The target is a nuclear transport factor 2 family protein from Sphaerisporangium.

Target sequence: MDVIERYFQVAQRQDHEGVAACFSEDGVVVDEGRAYRGRPEIQGWREATAGTWTYTVTVLDTEHLGGQEYKAHTLVRGDFPGGEVKLTFRFTLRDGLIARLHIGEQP

Starting antibody Fv, numbered sequentially along each chain: VH: EVQLVESGGGLVQPGGSLRLSCAASGFTFSSYIIHWVRQSPGKGLEWVARILVKNGDTRYADSVKGRFTISADTSKNTAYLQMNSLRAEDTAIYYCSREKLGNKSPFDYWGQGTLVTVSS VL: DIQMTQSPILLSASVGDRVTITCRASQDIDNLLAWYQQRTNGSPRLLIYSANKLQSGVPSRFSGSRSGTDFTLTISSLQPEDIADYYCQQLLEYPFTFGAGTKVEIK

Predicted starting complex, target first:
Amino acid sequence: MDVIERYFQVAQRQDHEGVAACFSEDGVVVDEGRAYRGRPEIQGWREATAGTWTYTVTVLDTEHLGGQEYKAHTLVRGDFPGGEVKLTFRFTLRDGLIARLHIGEQP
Amino acid sequence: EVQLVESGGGLVQPGGSLRLSCAASGFTFSSYIIHWVRQSPGKGLEWVARILVKNGDTRYADSVKGRFTISADTSKNTAYLQMNSLRAEDTAIYYCSREKLGNKSPFDYWGQGTLVTVSS
Amino acid sequence: DIQMTQSPILLSASVGDRVTITCRASQDIDNLLAWYQQRTNGSPRLLIYSANKLQSGVPSRFSGSRSGTDFTLTISSLQPEDIADYYCQQLLEYPFTFGAGTKVEIK
């Protein structure tokens, strides 16, 4: 199971420590203009967002951008205002782990 | 009302020690990262250290590693900066500031600062 | 470490002028940049986060923008109470680094 697939799997089951373990020691998540740096902050990010909304993430497709960079287009559906949103996850991998993840509303 | 109040600054000789306090009120202390940032005429604003209050995880600027220790006491809603082996270049106004994980506006409140002077 | 090059060091302008302060990051920092105001004998006050988002309680004459690694703080109509030092800060990675500051004064 590649690390991108593992990320979505552990995130879906709310395994916050498992999400952090997908990242390198100094891995970074950038989400809506906020950065979470290193596994302790990444775990905290997941814990802080847990329970606010009930939602699912569906990976619509995955695109290799060249080198160690990948993009996943996703559909997020849930009980938040609007009910759904398309998000793009950009992954930079290093040594089989996620070094950087950027989440945003991008074409 | 959100408040951060620094205290514990003063005049100290090189090689000495001081402990700074950052007393927090008006927010859920355990939900925040507490940062220390210092300001001096020669170096301007310089990030020093931070603690994730919830789990105690810490990080330090290279210039203070091994000499400074950041800690937090949730029962007192207070963060501390223990400064040992002080040097002249540690002379600065020390501010504490907060950052909430999952919140978009970082460093949204700063205390008034406390002056540390390291001089022979 | 990421260096933040801020200019100008000193800005003299008249009340009502549109003023612009710039910061350039030494590498890509995404939109993870904040702007602060510091009045004489005061503490830093957050003005702008995520490069272009206005902090609650900050007058709407303040705005921020980004072009690549160049970031701009704009005051659309300078007021007497805007006399202060202004700093940018990158928030992508530790150590968080600040620009050297811009002193704004009324001529």
């Amino acid at each position: 199971m590649d690390v991108i697939e593992r990320y979505f799997q552990v995130a879906q089951r709310q395994d916050h420590e498992g999400v952090a373990a997908c990242f390198s020691e100094d891995g970074v998540v950038v989400d809506e203009g906020r950065a979470y740096r290193g596994r302790p902050e990444i775990q905290g990010w997941r814990e802080a967002t847990a329970g606010t909304w009930t939602y699912t993430v569906t990976v619509l497709d995955t695109e290799h951008l060249g080198g160690q960079e990948y993009k996943a287009h996703t559909l997020v559906r849930g009980d938040f205002p609007g009910g759904e949103v398309k998000l793009t996850f950009r992954f930079t991998l290093r040594d089989g782990l996620i070094a950087r993840l950027h989440i945003g509303e991008q074409p | 009302e959100v408040q951060l109040v620094e205290s514990g600054g003063g005049l100290v000789q090189p090689g000495g020690s001081l402990r700074l306090s950052c007393a927090a009120s008006g927010f859920t202390f355990s939900s925040y990262i507490i940062h220390w940032v210092r300001q001096s005429p020669g170096k301007g604003l310089e990030w020093v250290a931070r603690i994730l209050v919830k789990n105690g995880d810490t990080r330090y600027a290279d210039s203070v590693k091994g000499r400074f220790t950041i800690s937090a006491d949730t029962s007192k809603n207070t963060a501390y900066l223990q400064m040992n082996s002080l040097r002249a270049e540690d002379t600065a106004i020390y501010y504490c500031s907060r950052e909430k994980l999952g919140n978009k506006s970082p460093f949204d409140y700063w205390g008034q600062g406390t002056l540390v002077t390291v001089s022979s | 470490d990421i260096q933040m090059t801020q200019s100008p060091i000193l800005l003299s302008a008249s009340v009502g002028d549109r003023v612009t302060i710039t910061c350039r990051a030494s590498q890509d920092i995404d939109n993870l940049l904040a702007w602060y105001q510091q009045r004489t004998n005061g503490s830093p006050r957050l003005l702008i986060y995520s490069a272009n988002k206005l902090q609650s309680g900050v007058p709407s004459r303040f705005s921020g923008s980004r072009s690549g690694t160049d970031f701009t703080l704009t005051i659309s109509s300078l007021q007497p109470e805007d006399i202060a030092d202004y700093y940018c800060q990158q928030l992508l990675e530790y150590p968080f680094t600040f620009g050297a500051g811009t002193k704004v004064e009324i001529k």

All structures and changes in binding described here are computed predictions, not measurements.

The first mutant combines light-chain Leu32Met and Tyr94Ile, and predicted binding is sharply reduced. In the starting design, Leu32 in CDR-L1 lies against target Val30, Gly33 and Arg34, while Tyr94 in CDR-L3 rests on target Arg37 and Glu41 and hydrogen-bonds to the glutamate. Isoleucine cannot make that bond, a plausible cost, but the mutant has no reliable pose and either substitution could be responsible.

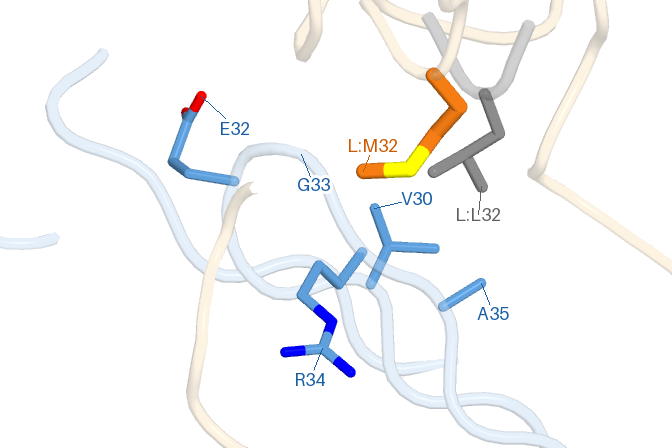
Light-chain Leu32Met beside target Val30, Glu32, Gly33, Arg34 and Ala35, with the old side chain gray, the new one orange and target residues blue. Dashes in these pictures mark polar contacts in a single prediction; the discussion ignores those that don't recur across predictions.

With heavy-chain Lys54Gly and light-chain Leu92Tyr, computed binding goes down steeply. Glycine removes the CDR-H2 salt bridge from Lys54 to target Glu47. Leu92 in CDR-L3 hydrogen-bonds to target Arg37 through its backbone, which tyrosine could in principle also do. The lost charge is therefore the more obvious suspect, although no dependable complex emerges to confirm it.

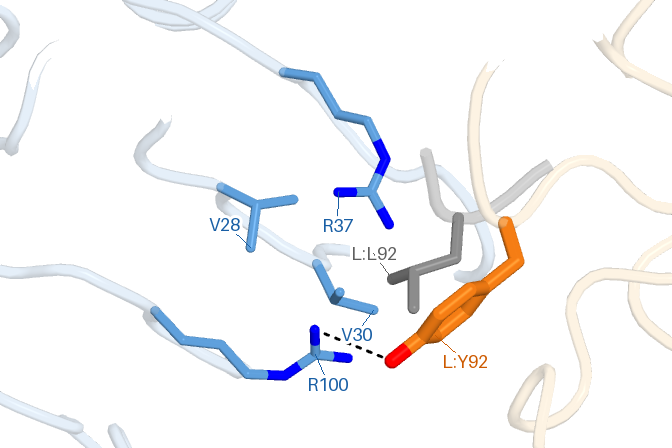
Light-chain Leu92Tyr near target Val28, Val30, Arg37 and Arg100.

Heavy-chain Asn103Arg ranks far lower and cannot be placed with confidence. The backbone of this CDR-H3 asparagine hydrogen-bonds to target Arg34. Arginine has the same backbone atoms, so its length or positive charge may be unsettling the loop.

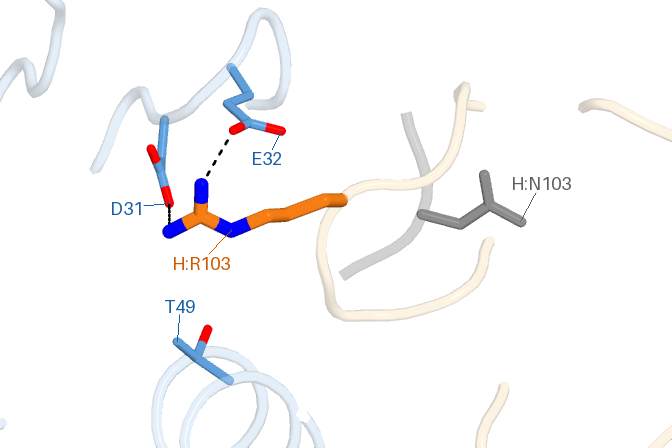
Heavy-chain Asn103Arg near target Asp31, Glu32 and Thr49.

Light-chain Ser50Leu, in CDR-L2, reduces predicted binding. Serine hydrogen-bonds to the backbone of target Gly33, whereas leucine only leans against that residue. The salt bridges from heavy-chain Lys54 and Lys104 to target Glu47 and Glu32 also disappear, as does the packing of heavy-chain Glu99 on target Arg34. This target loop seems to prefer a small polar partner for its backbone.

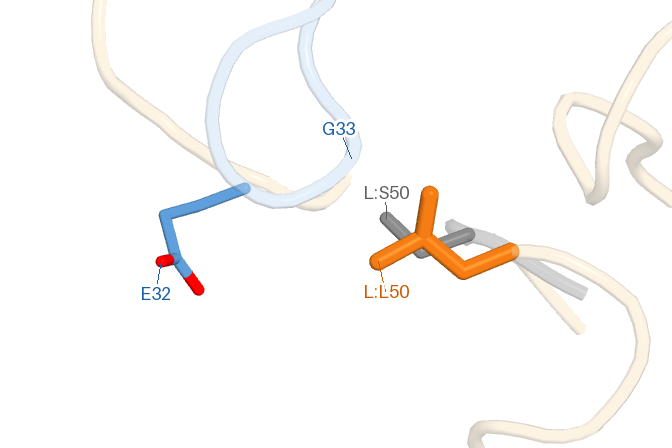
Light-chain Ser50Leu beside target Glu32 and Gly33.

Heavy-chain Asn55Phe with light-chain Leu92Trp improves predicted binding, and this mutant replaces the starting design as the incumbent. Asn55 in CDR-H2 only grazes target Pro40, but phenylalanine covers Pro40, Gln43 and Gly44, where glycine leaves room for a ring against the helix. Trp92 keeps the backbone bond to target Arg37 and adds packing on Val30 and Arg100 in the strands. Elsewhere, heavy-chain Arg59 gains a hydrogen bond to the target's Arg37 backbone, and light-chain Leu32 leaves target Val30. Greater buried surface probably helps, though each ring's share is unknown.

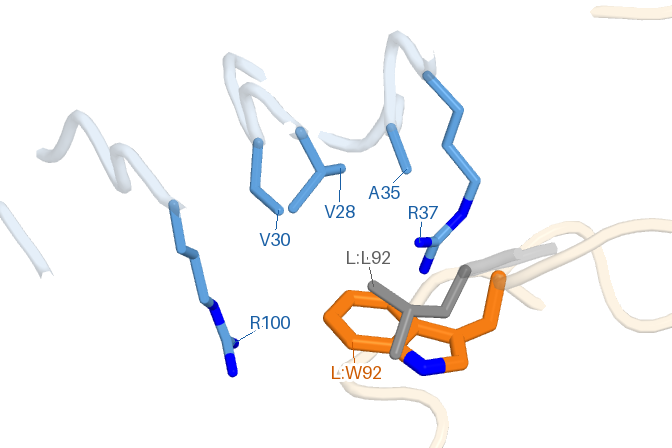
Light-chain Leu92Trp among target Val28, Val30, Ala35, Arg37 and Arg100.

Heavy-chain Leu52Ala and Phe55Asn together rank far below the incumbent. Leu52 in CDR-H2 sits on target Pro40 and Glu41, next to the patch that Phe55 covers. Shrinking both likely strips much of the hydrophobic cover from the helix, and no convincing pose remains. Since the starting design accommodates Asn55, the reversion alone seems an incomplete explanation.

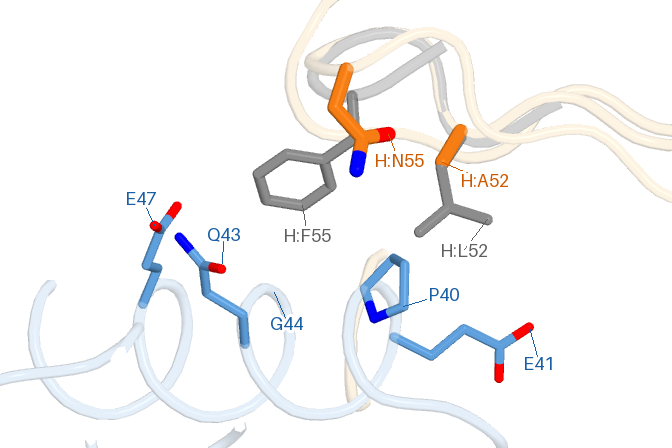
Heavy-chain Leu52Ala and Phe55Asn, overlaid on the earlier design's pose, with target Pro40, Glu41, Gln43, Gly44 and Glu47.

For light-chain Asp30Leu plus Tyr94Arg, predicted binding falls a long way. Asp30 in CDR-L1 hydrogen-bonds to target His102, which leucine's side chain cannot do. Arginine might in principle replace the bond from Tyr94 to target Glu41, but it also brings positive charge near the target's arginines. The placement is too uncertain to separate these effects.

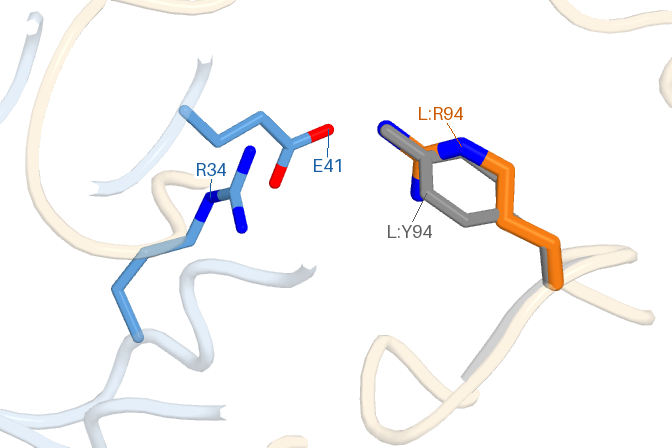
Light-chain Tyr94Arg, overlaid on the earlier design's pose, with target Arg34 and Glu41.

Heavy-chain Leu52Phe and Asp57Phe send computed binding sharply down. Both original CDR-H2 residues touch target Pro40, and Leu52 also reaches Glu41. With Phe55 already present, further rings may crowd this end of the helix, though there is no trustworthy model in which to check.

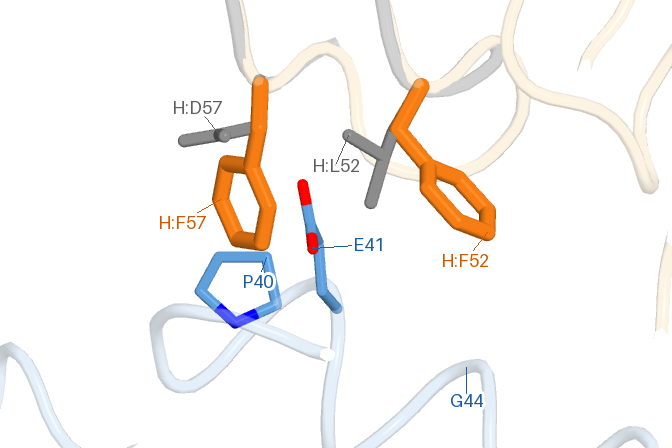
Heavy-chain Leu52Phe and Asp57Phe, overlaid on the earlier design's pose, with target Pro40, Glu41 and Gly44.

The mutant carrying heavy-chain Asp57Asn and light-chain Glu93Lys also ranks much lower, without a settled pose. Asp57 contacts target Pro40, and Glu93 in CDR-L3 lies against target Arg37. Asparagine preserves shape while removing a charge, and lysine puts a positive group beside the arginine. Repulsion is a reasonable guess, but the loss at 57 could matter as well.

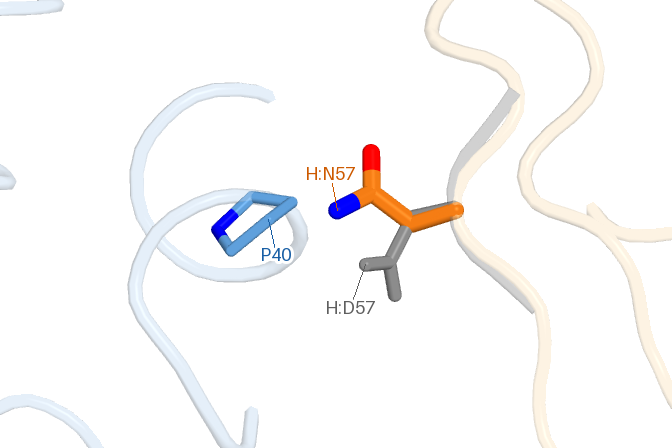
Heavy-chain Asp57Asn, overlaid on the earlier design's pose, with target Pro40.

Heavy-chain Lys104Asn with light-chain Leu32Ile ranks higher, and both substitutions pass into the new incumbent. In CDR-H3, Asn104 gives up lysine's salt bridge to target Glu32 for a hydrogen bond to its backbone, while still packing against it. Ile32 touches target Gly33, Arg34 and Ala35, just as leucine does. Heavy-chain Arg59 gains a salt bridge to target Glu41, and light-chain Trp92 reaches target Ala35. The shorter polar side chain may allow a closer fit, but neither substitution is tested alone.

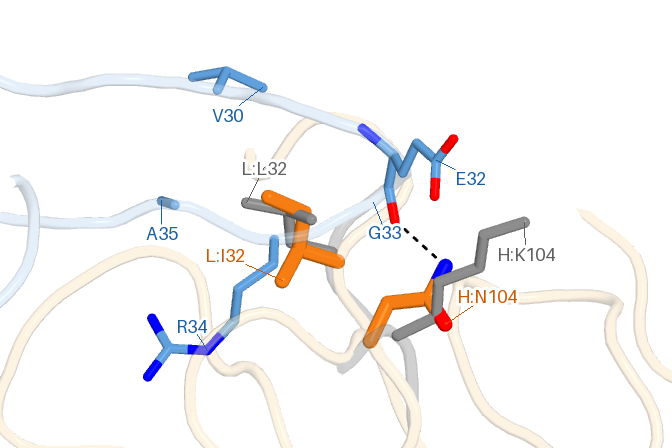
Light-chain Leu32Ile and heavy-chain Lys104Asn around target Val30, Glu32, Gly33, Arg34 and Ala35.

Predicted binding is reduced by heavy-chain Arg59Ser and Gly102Asp. Serine at this CDR-H2 position makes no lasting target contact, forfeiting arginine's bonds to the Arg37 backbone and Glu41. Gly102 in CDR-H3 brushes target Tyr36, Trp45 and Ala48; aspartate brings a charge to this largely nonpolar patch and only skims Tyr36 and Ala48. Heavy-chain Glu99 and Leu101 gain packing, apparently too little to compensate, while Phe55 slips off target Gly44.

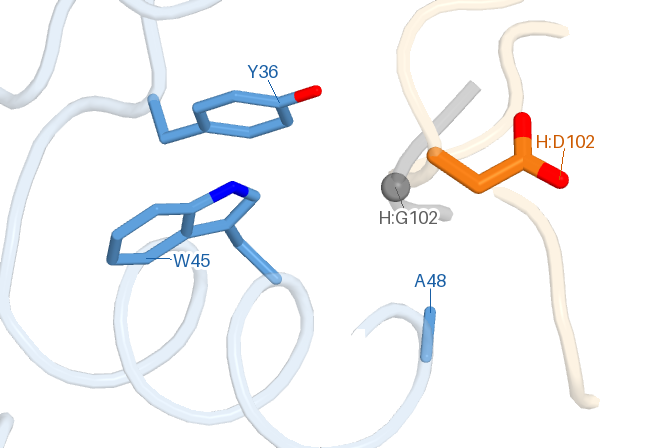
Heavy-chain Gly102Asp near target Tyr36, Trp45 and Ala48.

Heavy-chain Phe55Asn paired with Asp57Lys lowers computed binding greatly. The incumbent's Phe55 lies along target Gln43, Gly44 and Glu47, with Asp57 on Pro40. Removing the ring while reversing a nearby charge plausibly weakens the hold on the helix, but no credible pose shows which matters more.

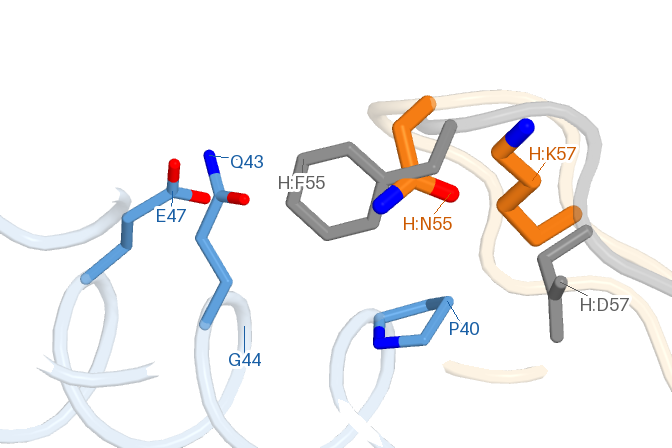
Heavy-chain Phe55Asn and Asp57Lys beside target Pro40, Gln43, Gly44 and Glu47.

Light-chain Trp92Leu leaves predicted binding essentially unchanged, so the incumbent keeps tryptophan. That ring packs against target Val30, Ala35 and Arg100, and its backbone bonds to Arg37; leucine makes only glancing contact with these residues and Val28. Other contacts shift: heavy-chain Arg59 loses its bonds, but heavy-chain Glu99 forms a salt bridge to target Arg37 and heavy-chain Ile33 meets target Glu41. Tryptophan thus looks dispensable here, hinting that Phe55 supplied more of their joint gain.

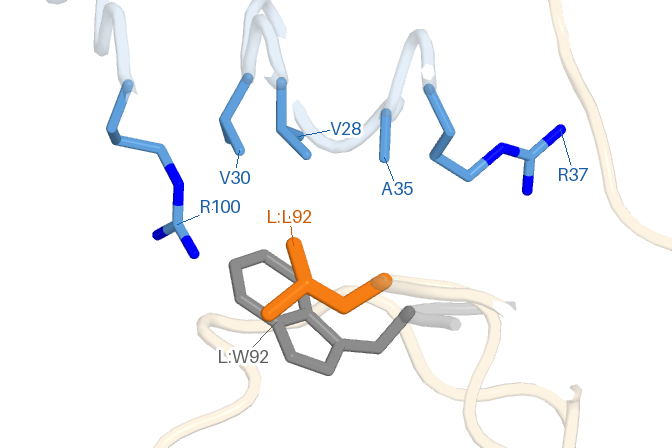
Light-chain Trp92Leu among target Val28, Val30, Ala35, Arg37 and Arg100.

Heavy-chain Asp57Gly with light-chain Trp92Ser ranks far lower and yields no reliable complex. Glycine removes the side chain touching target Pro40, and serine is too small to cover target Val30, Ala35 and Arg100. Position 92 may need at least leucine's bulk, or Asp57 may be the critical loss: every mutant replacing it ranks far lower, though always with a second substitution.

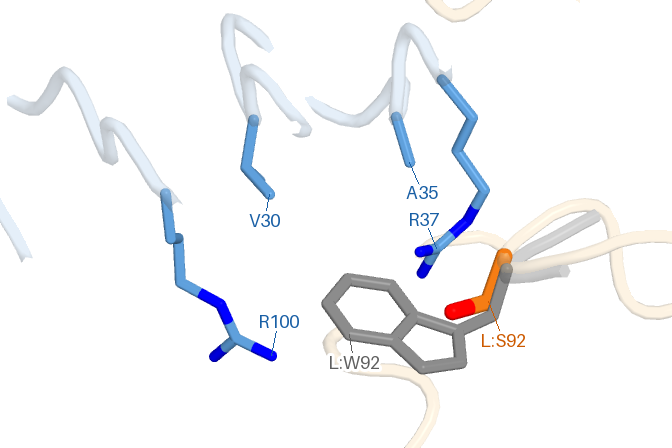
Light-chain Trp92Ser, overlaid on the earlier design's pose, with target Val30, Ala35, Arg37 and Arg100.

With heavy-chain Pro106Tyr, computed binding goes up, and the mutant becomes the incumbent. The CDR-H3 proline has no persistent target contact, whereas tyrosine packs on target Arg34 and hydrogen-bonds to the Gly33 backbone. Light-chain Ser50 regains its own bond to Gly33, the heavy-chain Asn103 backbone bonds to target Tyr36, and heavy-chain Phe55 returns to target Pro40, although heavy-chain Arg59 loses its salt bridge. Tyrosine probably suits the site because its ring can lie along the arginine while its hydroxyl reaches the loop.

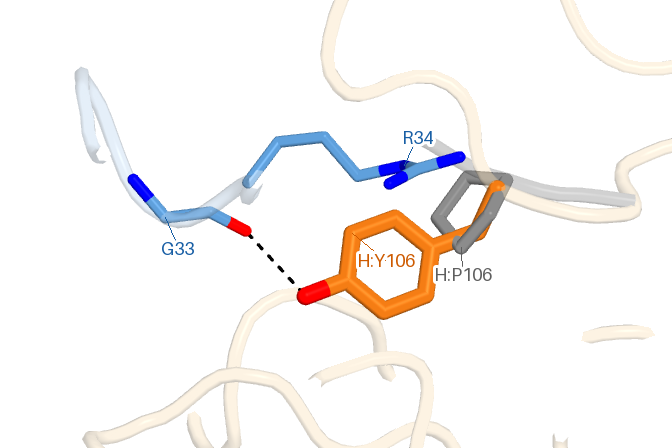
Heavy-chain Pro106Tyr beside target Gly33 and Arg34.

This incumbent is the best design overall, carrying heavy-chain Asn55Phe, Lys104Asn and Pro106Tyr and light-chain Leu32Ile and Leu92Trp. Its interface is confidently modelled, and predicted binding is greatly improved over the start.

Final design: VH: EVQLVESGGGLVQPGGSLRLSCAASGFTFSSYIIHWVRQSPGKGLEWVARILVKFGDTRYADSVKGRFTISADTSKNTAYLQMNSLRAEDTAIYYCSREKLGNNSYFDYWGQGTLVTVSS VL: DIQMTQSPILLSASVGDRVTITCRASQDIDNILAWYQQRTNGSPRLLIYSANKLQSGVPSRFSGSRSGTDFTLTISSLQPEDIADYYCQQLWEYPFTFGAGTKVEIK

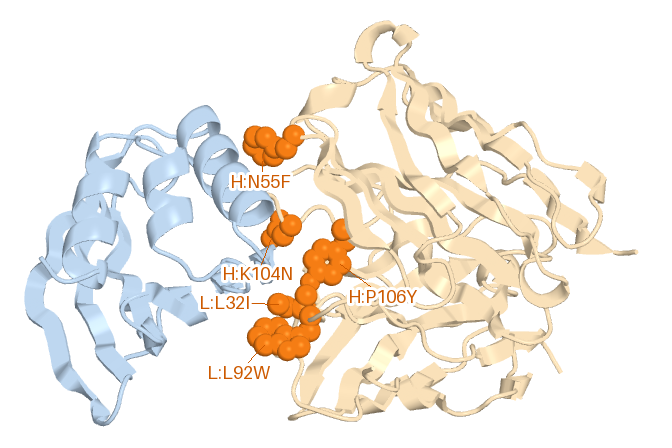
The whole final complex, with the target pale blue, the binder pale orange and side chains that differ from the start as orange spheres.

The predictions favor a binder that spans the target's helix at Pro40 and its neighboring loop and strands. On the helix, heavy-chain Leu52 and Phe55 supply hydrophobic cover, with Asp57 alongside. Target Glu41 takes a positive partner and a hydroxyl, heavy-chain Arg50 and light-chain Tyr94, while target Glu47 pairs with heavy-chain Lys54.

At the target's Glu32–Gly33 loop, the models favor hydrogen bonds to the backbone from heavy-chain Asn104 and Tyr106 and light-chain Ser50, with the tyrosine having the clearest individual benefit. Along the strands, acidic heavy-chain Glu99 and light-chain Glu93 and Asp30 meet target Arg34, Arg37 and His102, respectively, and heavy-chain Arg59 holds the Arg37 backbone. Light-chain 32 suits a branched hydrophobic residue, and light-chain 92 accepts tryptophan or leucine.

The clearest substitutions to avoid are arginine at heavy-chain 103 and leucine at light-chain 50, each of which reduces predicted binding alone. Paired substitutions also argue, less directly, against resizing heavy-chain Leu52, replacing heavy-chain Asp57 or light-chain Tyr94, and removing the charges that complement the target.